# Side-chain swaps in a nanobody against a staphylococcal protein

The target is the PBS lyase HEAT-like repeat protein from Staphylococcus.

Target sequence: MEIKEVTQTPNPNTMKIVLQLSGDDFKPNTYSKVKDDQPDYINEILKIDGIASIFQAMNFISVDKKSDVVWDDLLPKVTDTLNEI

Starting nanobody, numbered sequentially along its chain: QVKLEESGGGLVQAGGSLRLSCAASERISDDYTVAWFRQAPGAEREFVAVISLLFDATYYADSVKGRFTISRDNAKVTVYLQMNNLKREDTAVYFCAVLLTHGFSDKPEDYDYWGQGTQVTVSS

Here is the predicted structure of the unmutated complex.
């Protein structure tokens, strides 16, 4: 999966990741638990220890970490997971 | 704790336009989501439009897509619904609601705070 951009947001627990996602009129979704009926890349990120939730929009996702972890080690795990899919 | 007040409703002829405002008692957090719902007589509340304030990401019900626009002011105290090309089926009480996360929901039961509503009536 191609990552276009990774940017900080005003929320220190939230990172924005612009992806090569294309979808006309798809409904934005929030994911907080691994489930069979959601995209595999969403489930793979949610399995990473320290991830709280993912918001999917048209051309980006936002990834929320738990407040007691830091991005330094966590963000590379997220981006590596996305690159392997 | 966030108090919401809708305004801008009224009587308008079909094909006309109205702009609704949802004024918050204080600046709405960047982490919050604001939506408009509507309720016609004898119906359940229906999703209209939503904005995630953290991303300015918007989404619309199919029935209003291309006619309605949700937006907010720079101070994030007011959220607007611009309604163009109004139809009789748009007649309803319009409510704004706040969800205390930057996520998204089109379900009324997920929203934490609600305004009192403003009546929109579209005549032939």
């Amino acid at each position: 999966m191609e990552i276009k951009e990774v940017t900080q947001t005003p929320n220190p627990n939230t990172m924005k990741i612009v992806l090569q996602l294309s979808g006309d009129d798809f409904k934005p979704n929030t994911y907080s638990k691994v489930k069979d009926d959601q995209p595999d890349y969403i489930n793979e990120i949610l399995k990473i220890d320290g991830i709280a939730s993912i918001f999917q929009a048209m051309n980006f996702i936002s990834v929320d970490k738990k407040s007691d972890v830091v991005w330094d080690d966590l963000l590379p795990k997220v981006t590596d997971t996305l690159n392997e899919i | 704790q966030v108090k919401l007040e809708e305004s801008g409703g009224g009587l308008v002829q079909a094909g006309g336009s109205l702009r609704l405002s949802c004024a918050a008692s204080e600046r709405i957090s960047d982490d919050y989501t604001v939506a408009w719902f509507r309720q016609a007589p004898g119906a359940e509340r229906e999703f209209v439009a939503v904005i995630s304030l953290l991303f300015d990401a918007t989404y619309y019900a199919d029935s209003v897509k291309g006619r309605f626009t949700i937006s907010r002011d720079n101070a994030k105290v007011t959220v607007y619904l611009q309604m163009n090309n109004l139809k009789r089926e748009d007649t309803a009480v319009y409510f704004c609601a706040v969800l205390l996360t930057h996520g998204f929901s089109d379900k009324p039961e997920d929203y934490d705070y609600w305004g009192q509503g403003t009546q929109v009536t579209v005549s032939s």

All structures and outcomes here are computed rather than measured, so real binding may differ.

## Variant 1

Should the Leu54 to Ile variant be expected to bind worse than the parent sequence, the best design so far?

Prediction: Yes, worse. In the binder's CDR2 loop, Leu54 rests against target Pro10. With isoleucine, the nanobody cannot be placed reliably on the target. The two side chains are equally large, so branching nearer the backbone may spoil the fit.

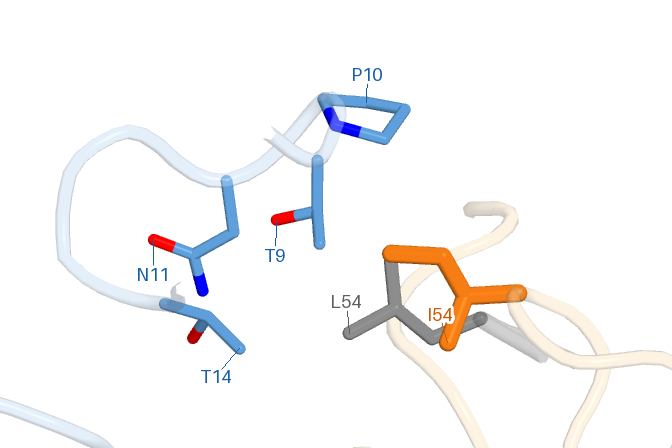
Leu54 to Ile, with the old side chain gray, the new one orange, and target Thr9, Pro10, Asn11 and Thr14 blue. Each close-up shows one of several predicted models, with close polar atoms joined by dashes; the text goes by what most predictions agree on, which may be fewer bonds.

## Variant 2

Does Tyr59 to Asp reduce the binder's predicted affinity?

Prediction: Yes, it reduces it. Tyr59 in CDR2 lies against target Lys27 and Pro28, and the aspartate variant has no dependable binding position. A negative charge might seem to suit the lysine, but it probably cannot replace the ring's broad packing surface.

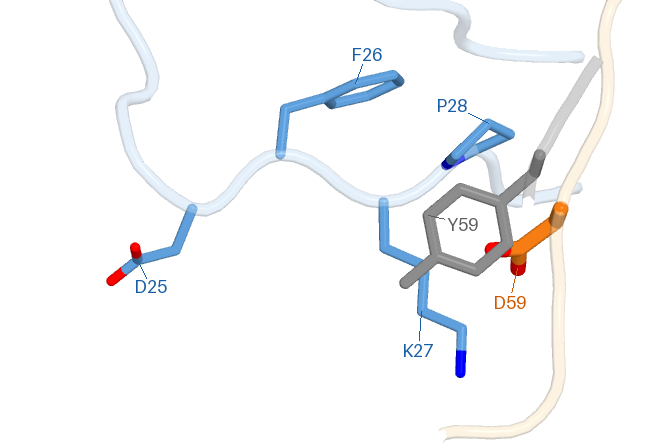
Tyr59 to Asp, beside target Asp25, Phe26, Lys27 and Pro28.

## Variant 3

Is the variant with Asp30 to Tyr and Asp31 to Val a stronger predicted binder than the parent sequence?

Prediction: No, weaker. In CDR1, Asp30 only grazes target Pro10, while Asp31 touches and hydrogen-bonds to target Asn11. The variant yields no convincing complex. Valine's side chain cannot make that bond, though either swap could be responsible.

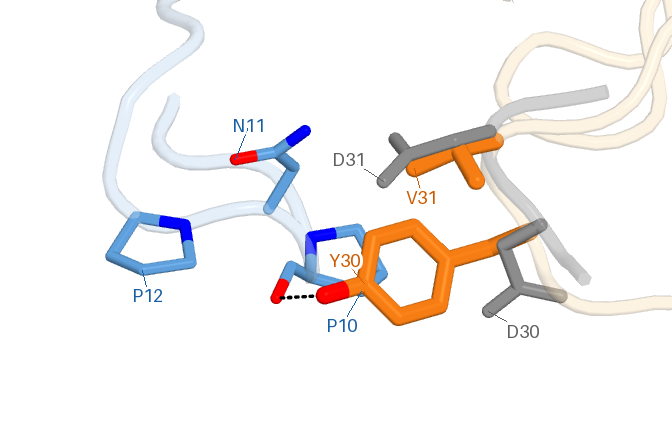
Asp30 to Tyr and Asp31 to Val, near target Pro10, Asn11 and Pro12.

## Variant 4

Could Leu53 to Pro weaken the modelled interaction?

Prediction: Yes, it likely weakens it. Binder Leu53 has no lasting contact with the target, so contacts do not explain why the docking becomes uncertain. Proline restricts the backbone and may distort CDR2 just ahead of its contacting residues.

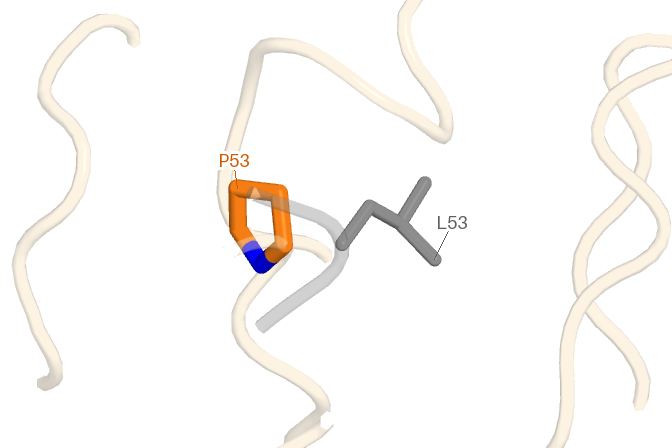
Leu53 to Pro, with no target residue near enough to be drawn.

## Variant 5

Where does Asp31 to Tyr with Leu54 to His fall in predicted binding: stronger, weaker or unchanged?

Prediction: Weaker. The swaps replace the binder's hydrogen-bond partner for target Asn11 and its nonpolar contact with target Pro10, and no clear binding arrangement emerges. Rings may fit poorly against this target loop, but the two effects cannot be separated.

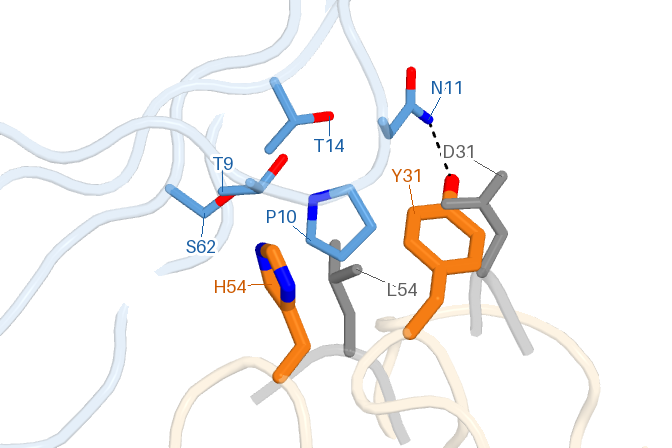
Asp31 to Tyr and Leu54 to His, near target Thr9, Pro10, Asn11 and Thr14.

## Variant 6

In choosing designs to keep, should we expect Leu54 to Lys with Tyr59 to Ser to bind worse than the parent sequence?

Prediction: Yes, worse. Binder Leu54 covers target Pro10, and Tyr59 covers target Lys27 and Pro28. With both replaced, the nanobody's placement is uncertain. Charged or small polar side chains are plausibly poor partners for nonpolar proline rings.

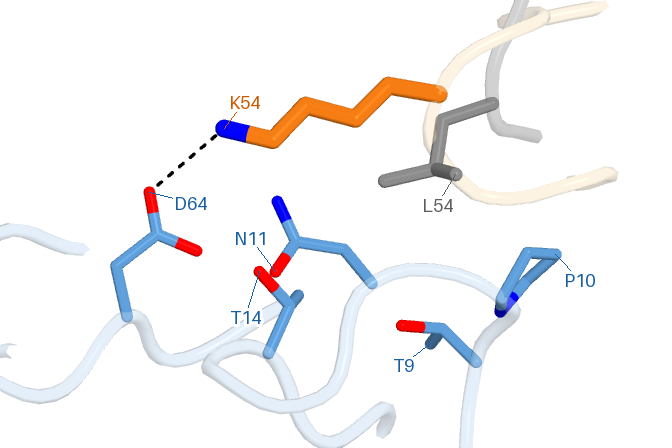
Leu54 to Lys, near target Thr9, Pro10, Asn11, Thr14 and Asp64.

## Variant 7

Does Gly103 to Ser lower the binder's computed affinity?

Prediction: No, it stays about the same. Gly103 in CDR3 brushes target Thr30 and Phe55, and serine sits more fully against Thr30. There seems to be room for a small side chain but little to gain from it, and the parent sequence keeps glycine.

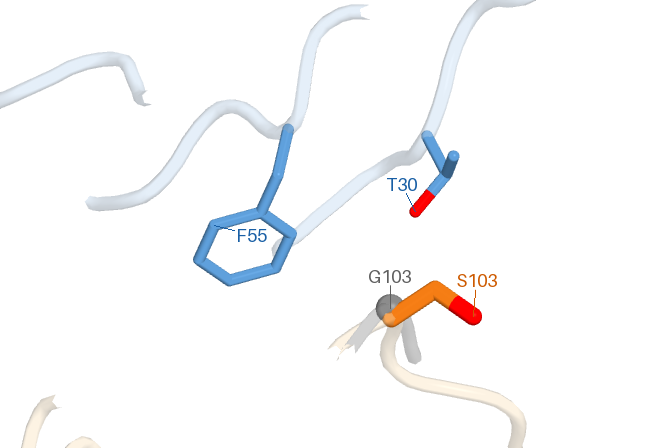
Gly103 to Ser, beside target Thr30 and Phe55.

## Variant 8

Is the Phe55 to Gly variant expected to bind more strongly than the parent sequence?

Prediction: No, more weakly. The binder's Phe55, in CDR2, lies across Lys16, Phe55, Phe60 and Ser62 on the target's strands. Glycine removes the whole side chain and leaves no trustworthy complex, suggesting that the ring anchors the loop on this partly aromatic surface.

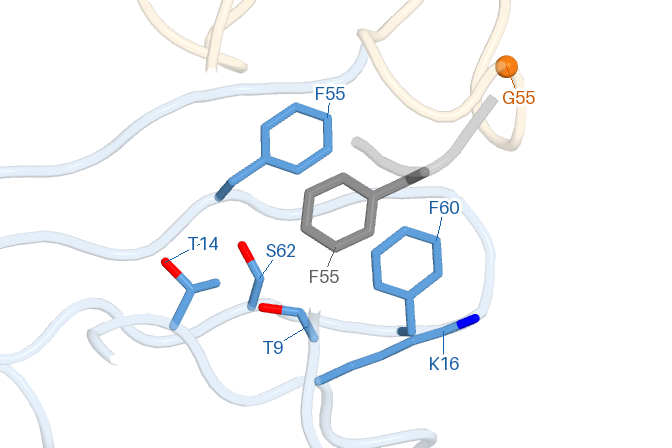
Phe55 to Gly, laid onto the earlier design's pose, with target Lys16, Phe55, Phe60 and Ser62.

## Variant 9

Could Phe55 to Trp with Tyr59 to Met weaken the predicted interaction?

Prediction: Yes, it likely does. The binder's original rings meet the target's strands and its Lys27 and Pro28, respectively, while the variant settles nowhere convincingly. Tryptophan may be too bulky, or methionine a poor substitute for a flat ring.

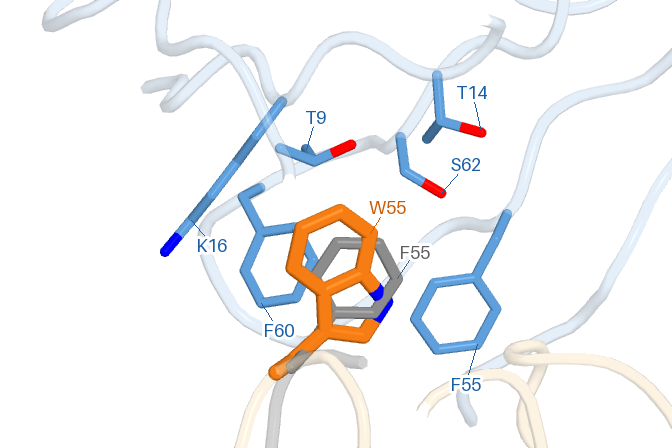
Phe55 to Trp, among target Lys16, Phe55, Phe60 and Ser62.

## Variant 10

Which prediction fits Phe55 to Tyr: stronger binder, weaker binder or no change?

Prediction: Weaker binder. Adding just a hydroxyl to the binder's ring makes its placement on target Phe55, Phe60 and their neighbors unreliable. The cost of burying a polar group there is a possible reason.

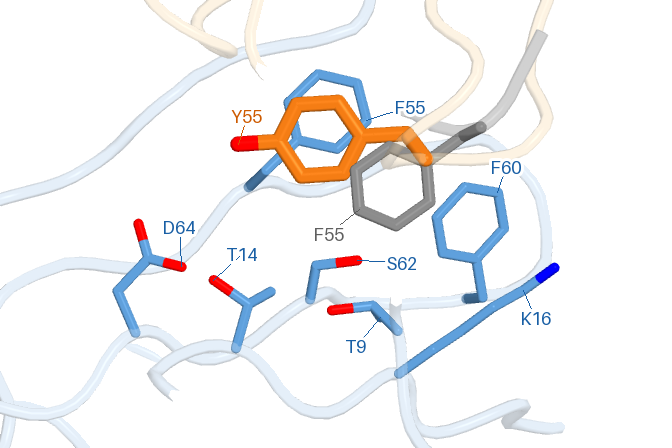
Phe55 to Tyr, among target Lys16, Phe55, Phe60, Ser62 and Asp64.

## Variant 11

Should we expect His102 to Glu with Asp106 to Thr to bind worse than the parent sequence?

Prediction: Yes, worse. In CDR3, His102 hydrogen-bonds to target Asp64, and Asp106 forms a salt bridge with target Lys27. The variant has no well-defined docking. Glutamate may repel Asp64, and threonine cannot form the salt bridge, but neither swap is tested alone.

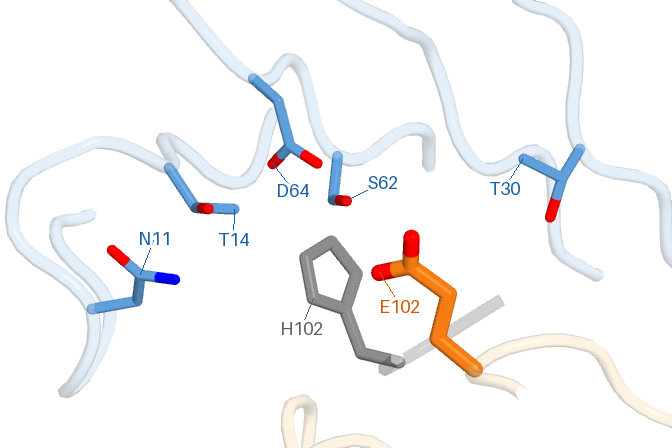
His102 to Glu, near target Thr14, Thr30, Ser62 and Asp64.

## Variant 12

Does Ser52 to Trp reduce the binder's predicted affinity?

Prediction: No, it raises it greatly. Ser52 in CDR2 makes no consistent contact, whereas tryptophan reaches target Pro28 and Phe55. Binder Leu54 also gains contact with target Thr9, and binder Phe55 with target Thr9 and Thr14. The large ring probably fills unused space and steadies the whole loop. This variant becomes the parent sequence.

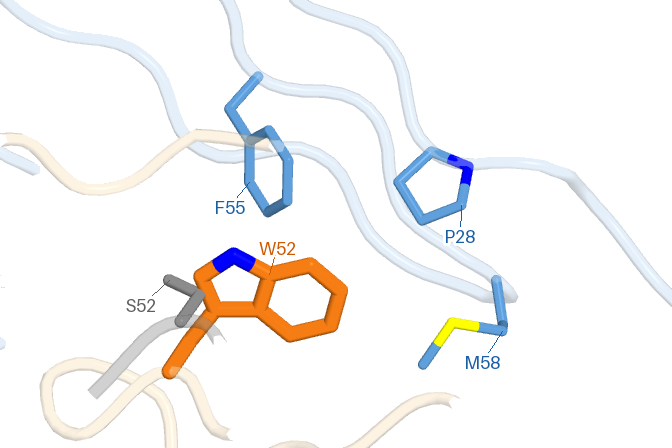
Ser52 to Trp, beside target Pro28, Phe55 and Met58.

## Variant 13

Is the Leu54 to Phe variant a stronger predicted binder than the parent sequence?

Prediction: No, weaker. Binder Leu54 now nestles among target Thr9, Pro10, Asn11 and Thr14, and phenylalanine keeps only the first two. Among other shifts, binder Phe55 loses target Thr9 and Thr14 while gaining Lys16. The rigid ring seems to fit less well and to disturb its neighbor.

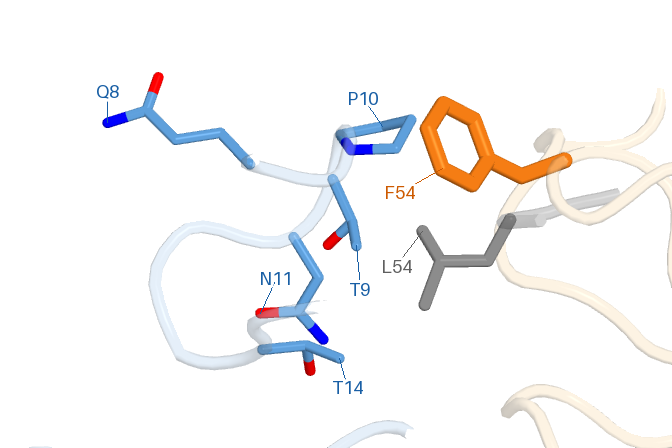
Leu54 to Phe, beside target Thr9, Pro10, Asn11 and Thr14.

## Variant 14

Could Phe55 to Tyr weaken the modelled interaction now that the binder carries Trp52?

Prediction: Yes, it likely weakens it. Tyrosine still lies on target Phe55, Phe60 and Ser62, adding a hydrogen bond to Ser62 and a backbone one to Lys16. However, it gives up target Thr9 and Thr14. The new bonds apparently do not repay the lost packing or the burial of a hydroxyl.

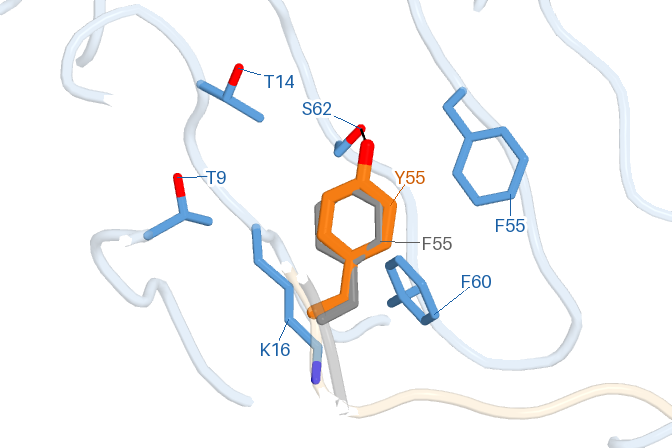
Phe55 to Tyr, among target Thr9, Thr14, Lys16, Phe55, Phe60 and Ser62.

## Variant 15

Where does Phe104 to Gly fall in predicted binding: stronger, weaker or unchanged?

Prediction: Much stronger. Phe104 in CDR3 leans on target Lys27 and Pro28, while glycine only skims target Pro28 and Phe55. Binder Asp106 also loses its salt bridge to target Lys27. In exchange, binder Trp52 reaches target Ala57, and backbone hydrogen bonds link binder Phe55 to target Lys16 and binder Gly103 to target Thr30. Removing the bulky ring may let both loops sit closer. Gly104 joins Trp52 in the parent sequence.

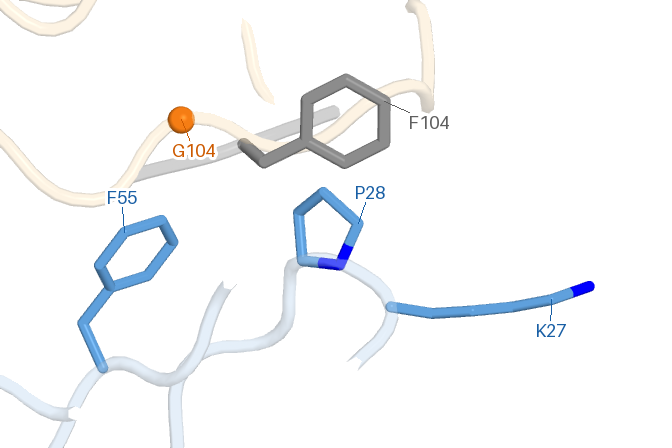
Phe104 to Gly, near target Lys27, Pro28 and Phe55.

## Variant 16

Should the Trp52 to Ile variant be expected to bind worse than the parent sequence?

Prediction: Yes, far worse. Binder Trp52 spans target Pro28, Phe55, Ala57 and Met58, of which isoleucine reaches only Phe55. The backbone hydrogen bonds to target Lys16 and Thr30 also disappear. Being nonpolar is apparently not enough here without tryptophan's breadth.

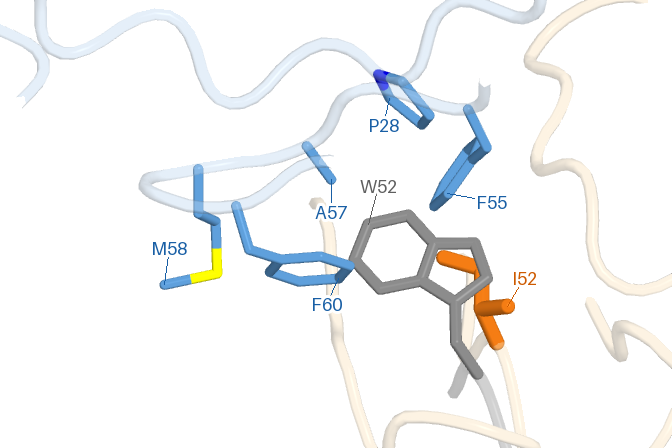
Trp52 to Ile, among target Pro28, Phe55, Ala57 and Met58.

## Variant 17

Does Leu54 to Tyr lower the binder's computed affinity?

Prediction: Yes, sharply. Like phenylalanine, tyrosine keeps target Thr9 and Pro10 but loses Asn11 and Thr14. Binder Asp31 also loses its hydrogen bond to target Asn11, and binder Phe55 leaves target Thr9 and Thr14. The longer side chain may wedge this target loop away.

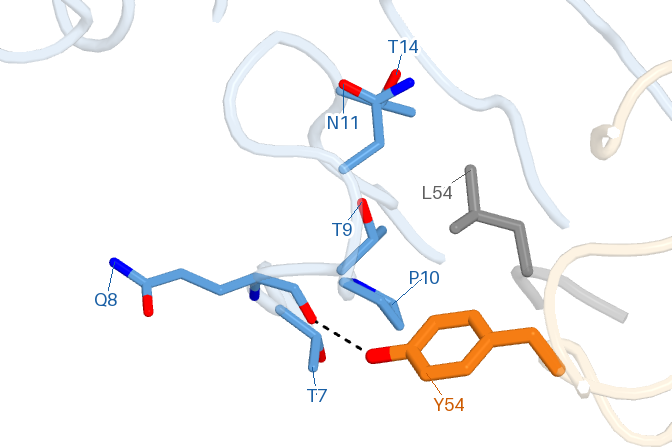
Leu54 to Tyr, beside target Thr9, Pro10, Asn11 and Thr14.

## Variant 18

Is the variant with Leu54 to Gln and Gly104 to Asn a stronger predicted binder than the parent sequence?

Prediction: No, far weaker. No credible complex remains. Glutamine puts a polar amide where leucine fits around target Pro10, and asparagine adds bulk where glycine just clears target Pro28 and Phe55. Either or both could account for the loss.

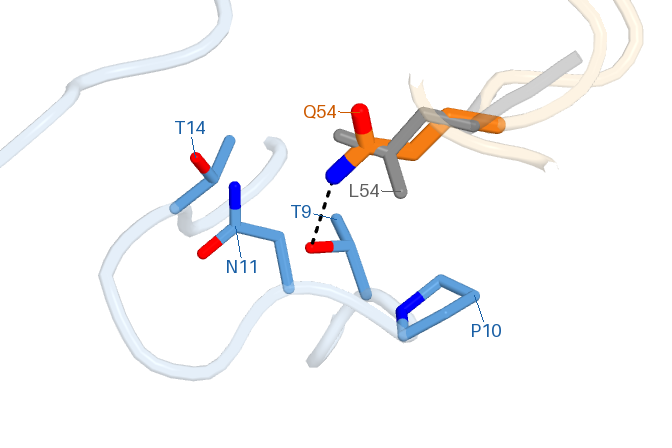
Leu54 to Gln, beside target Thr9, Pro10, Asn11 and Thr14.

## Variant 19

Could Thr58 to Met with Tyr59 to Trp weaken the modelled interaction?

Prediction: Unlikely; the pair should strengthen it. Binder position 58 only grazes the target's Met58, before and after. At binder position 59, tryptophan keeps tyrosine's contact with target Pro28 and extends to target Met58. Wider nonpolar coverage may help, though neither swap is isolated. Both are carried forward.

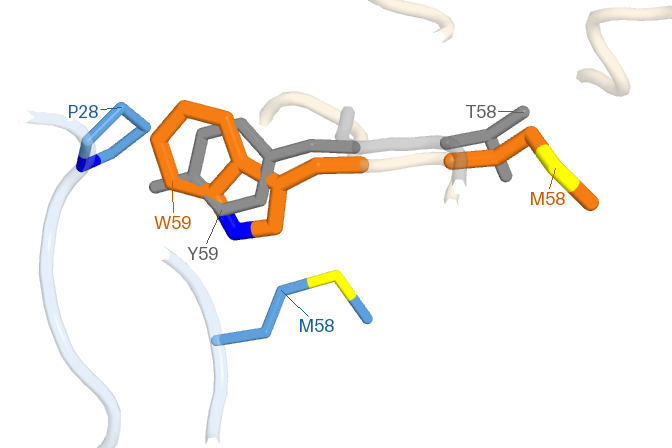
Thr58 to Met and Tyr59 to Trp, beside target Pro28 and Met58.

## What the predictions favor

The best design carries Ser52 to Trp, Thr58 to Met, Tyr59 to Trp and Phe104 to Gly. Its interface is modelled with confidence, and it is predicted to bind far better than the starting nanobody.

Final sequence: QVKLEESGGGLVQAGGSLRLSCAASERISDDYTVAWFRQAPGAEREFVAVIWLLFDAMWYADSVKGRFTISRDNAKVTVYLQMNNLKREDTAVYFCAVLLTHGGSDKPEDYDYWGQGTQVTVSS

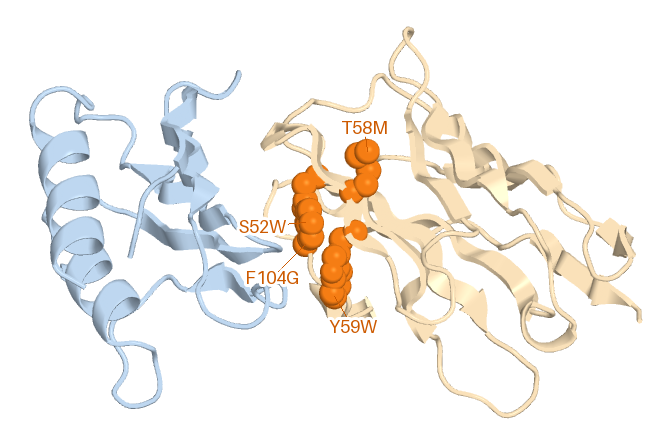
The whole final complex, with the target pale blue, the binder pale orange and side chains that differ from the start as orange spheres.

The predictions favor an interface carried by nonpolar side chains in CDR2. Position 52 needs a broad ring, with tryptophan covering target Pro28, Phe55, Ala57 and Met58. Position 54 prefers leucine against the target loop around Pro10, and position 55 prefers phenylalanine on the target's strands. Position 59 suits an aromatic ring over target Pro28, with binder Trp59 and Met58 the best pairing tried.

Around this core, the favored binder keeps hydrogen bonds from Asp31 to target Asn11 and from His102 to target Asp64, though neither residue is changed alone. Glycine is strongly preferred to phenylalanine at binder position 104, even at the cost of a salt bridge.

In the binder, the predictions argue against proline at 53, isoleucine or aromatic rings at 54, an added hydroxyl at 55, and much smaller side chains at 52, 55 or 59. Polar residues at 54 also fare poorly, although they appear only in paired swaps.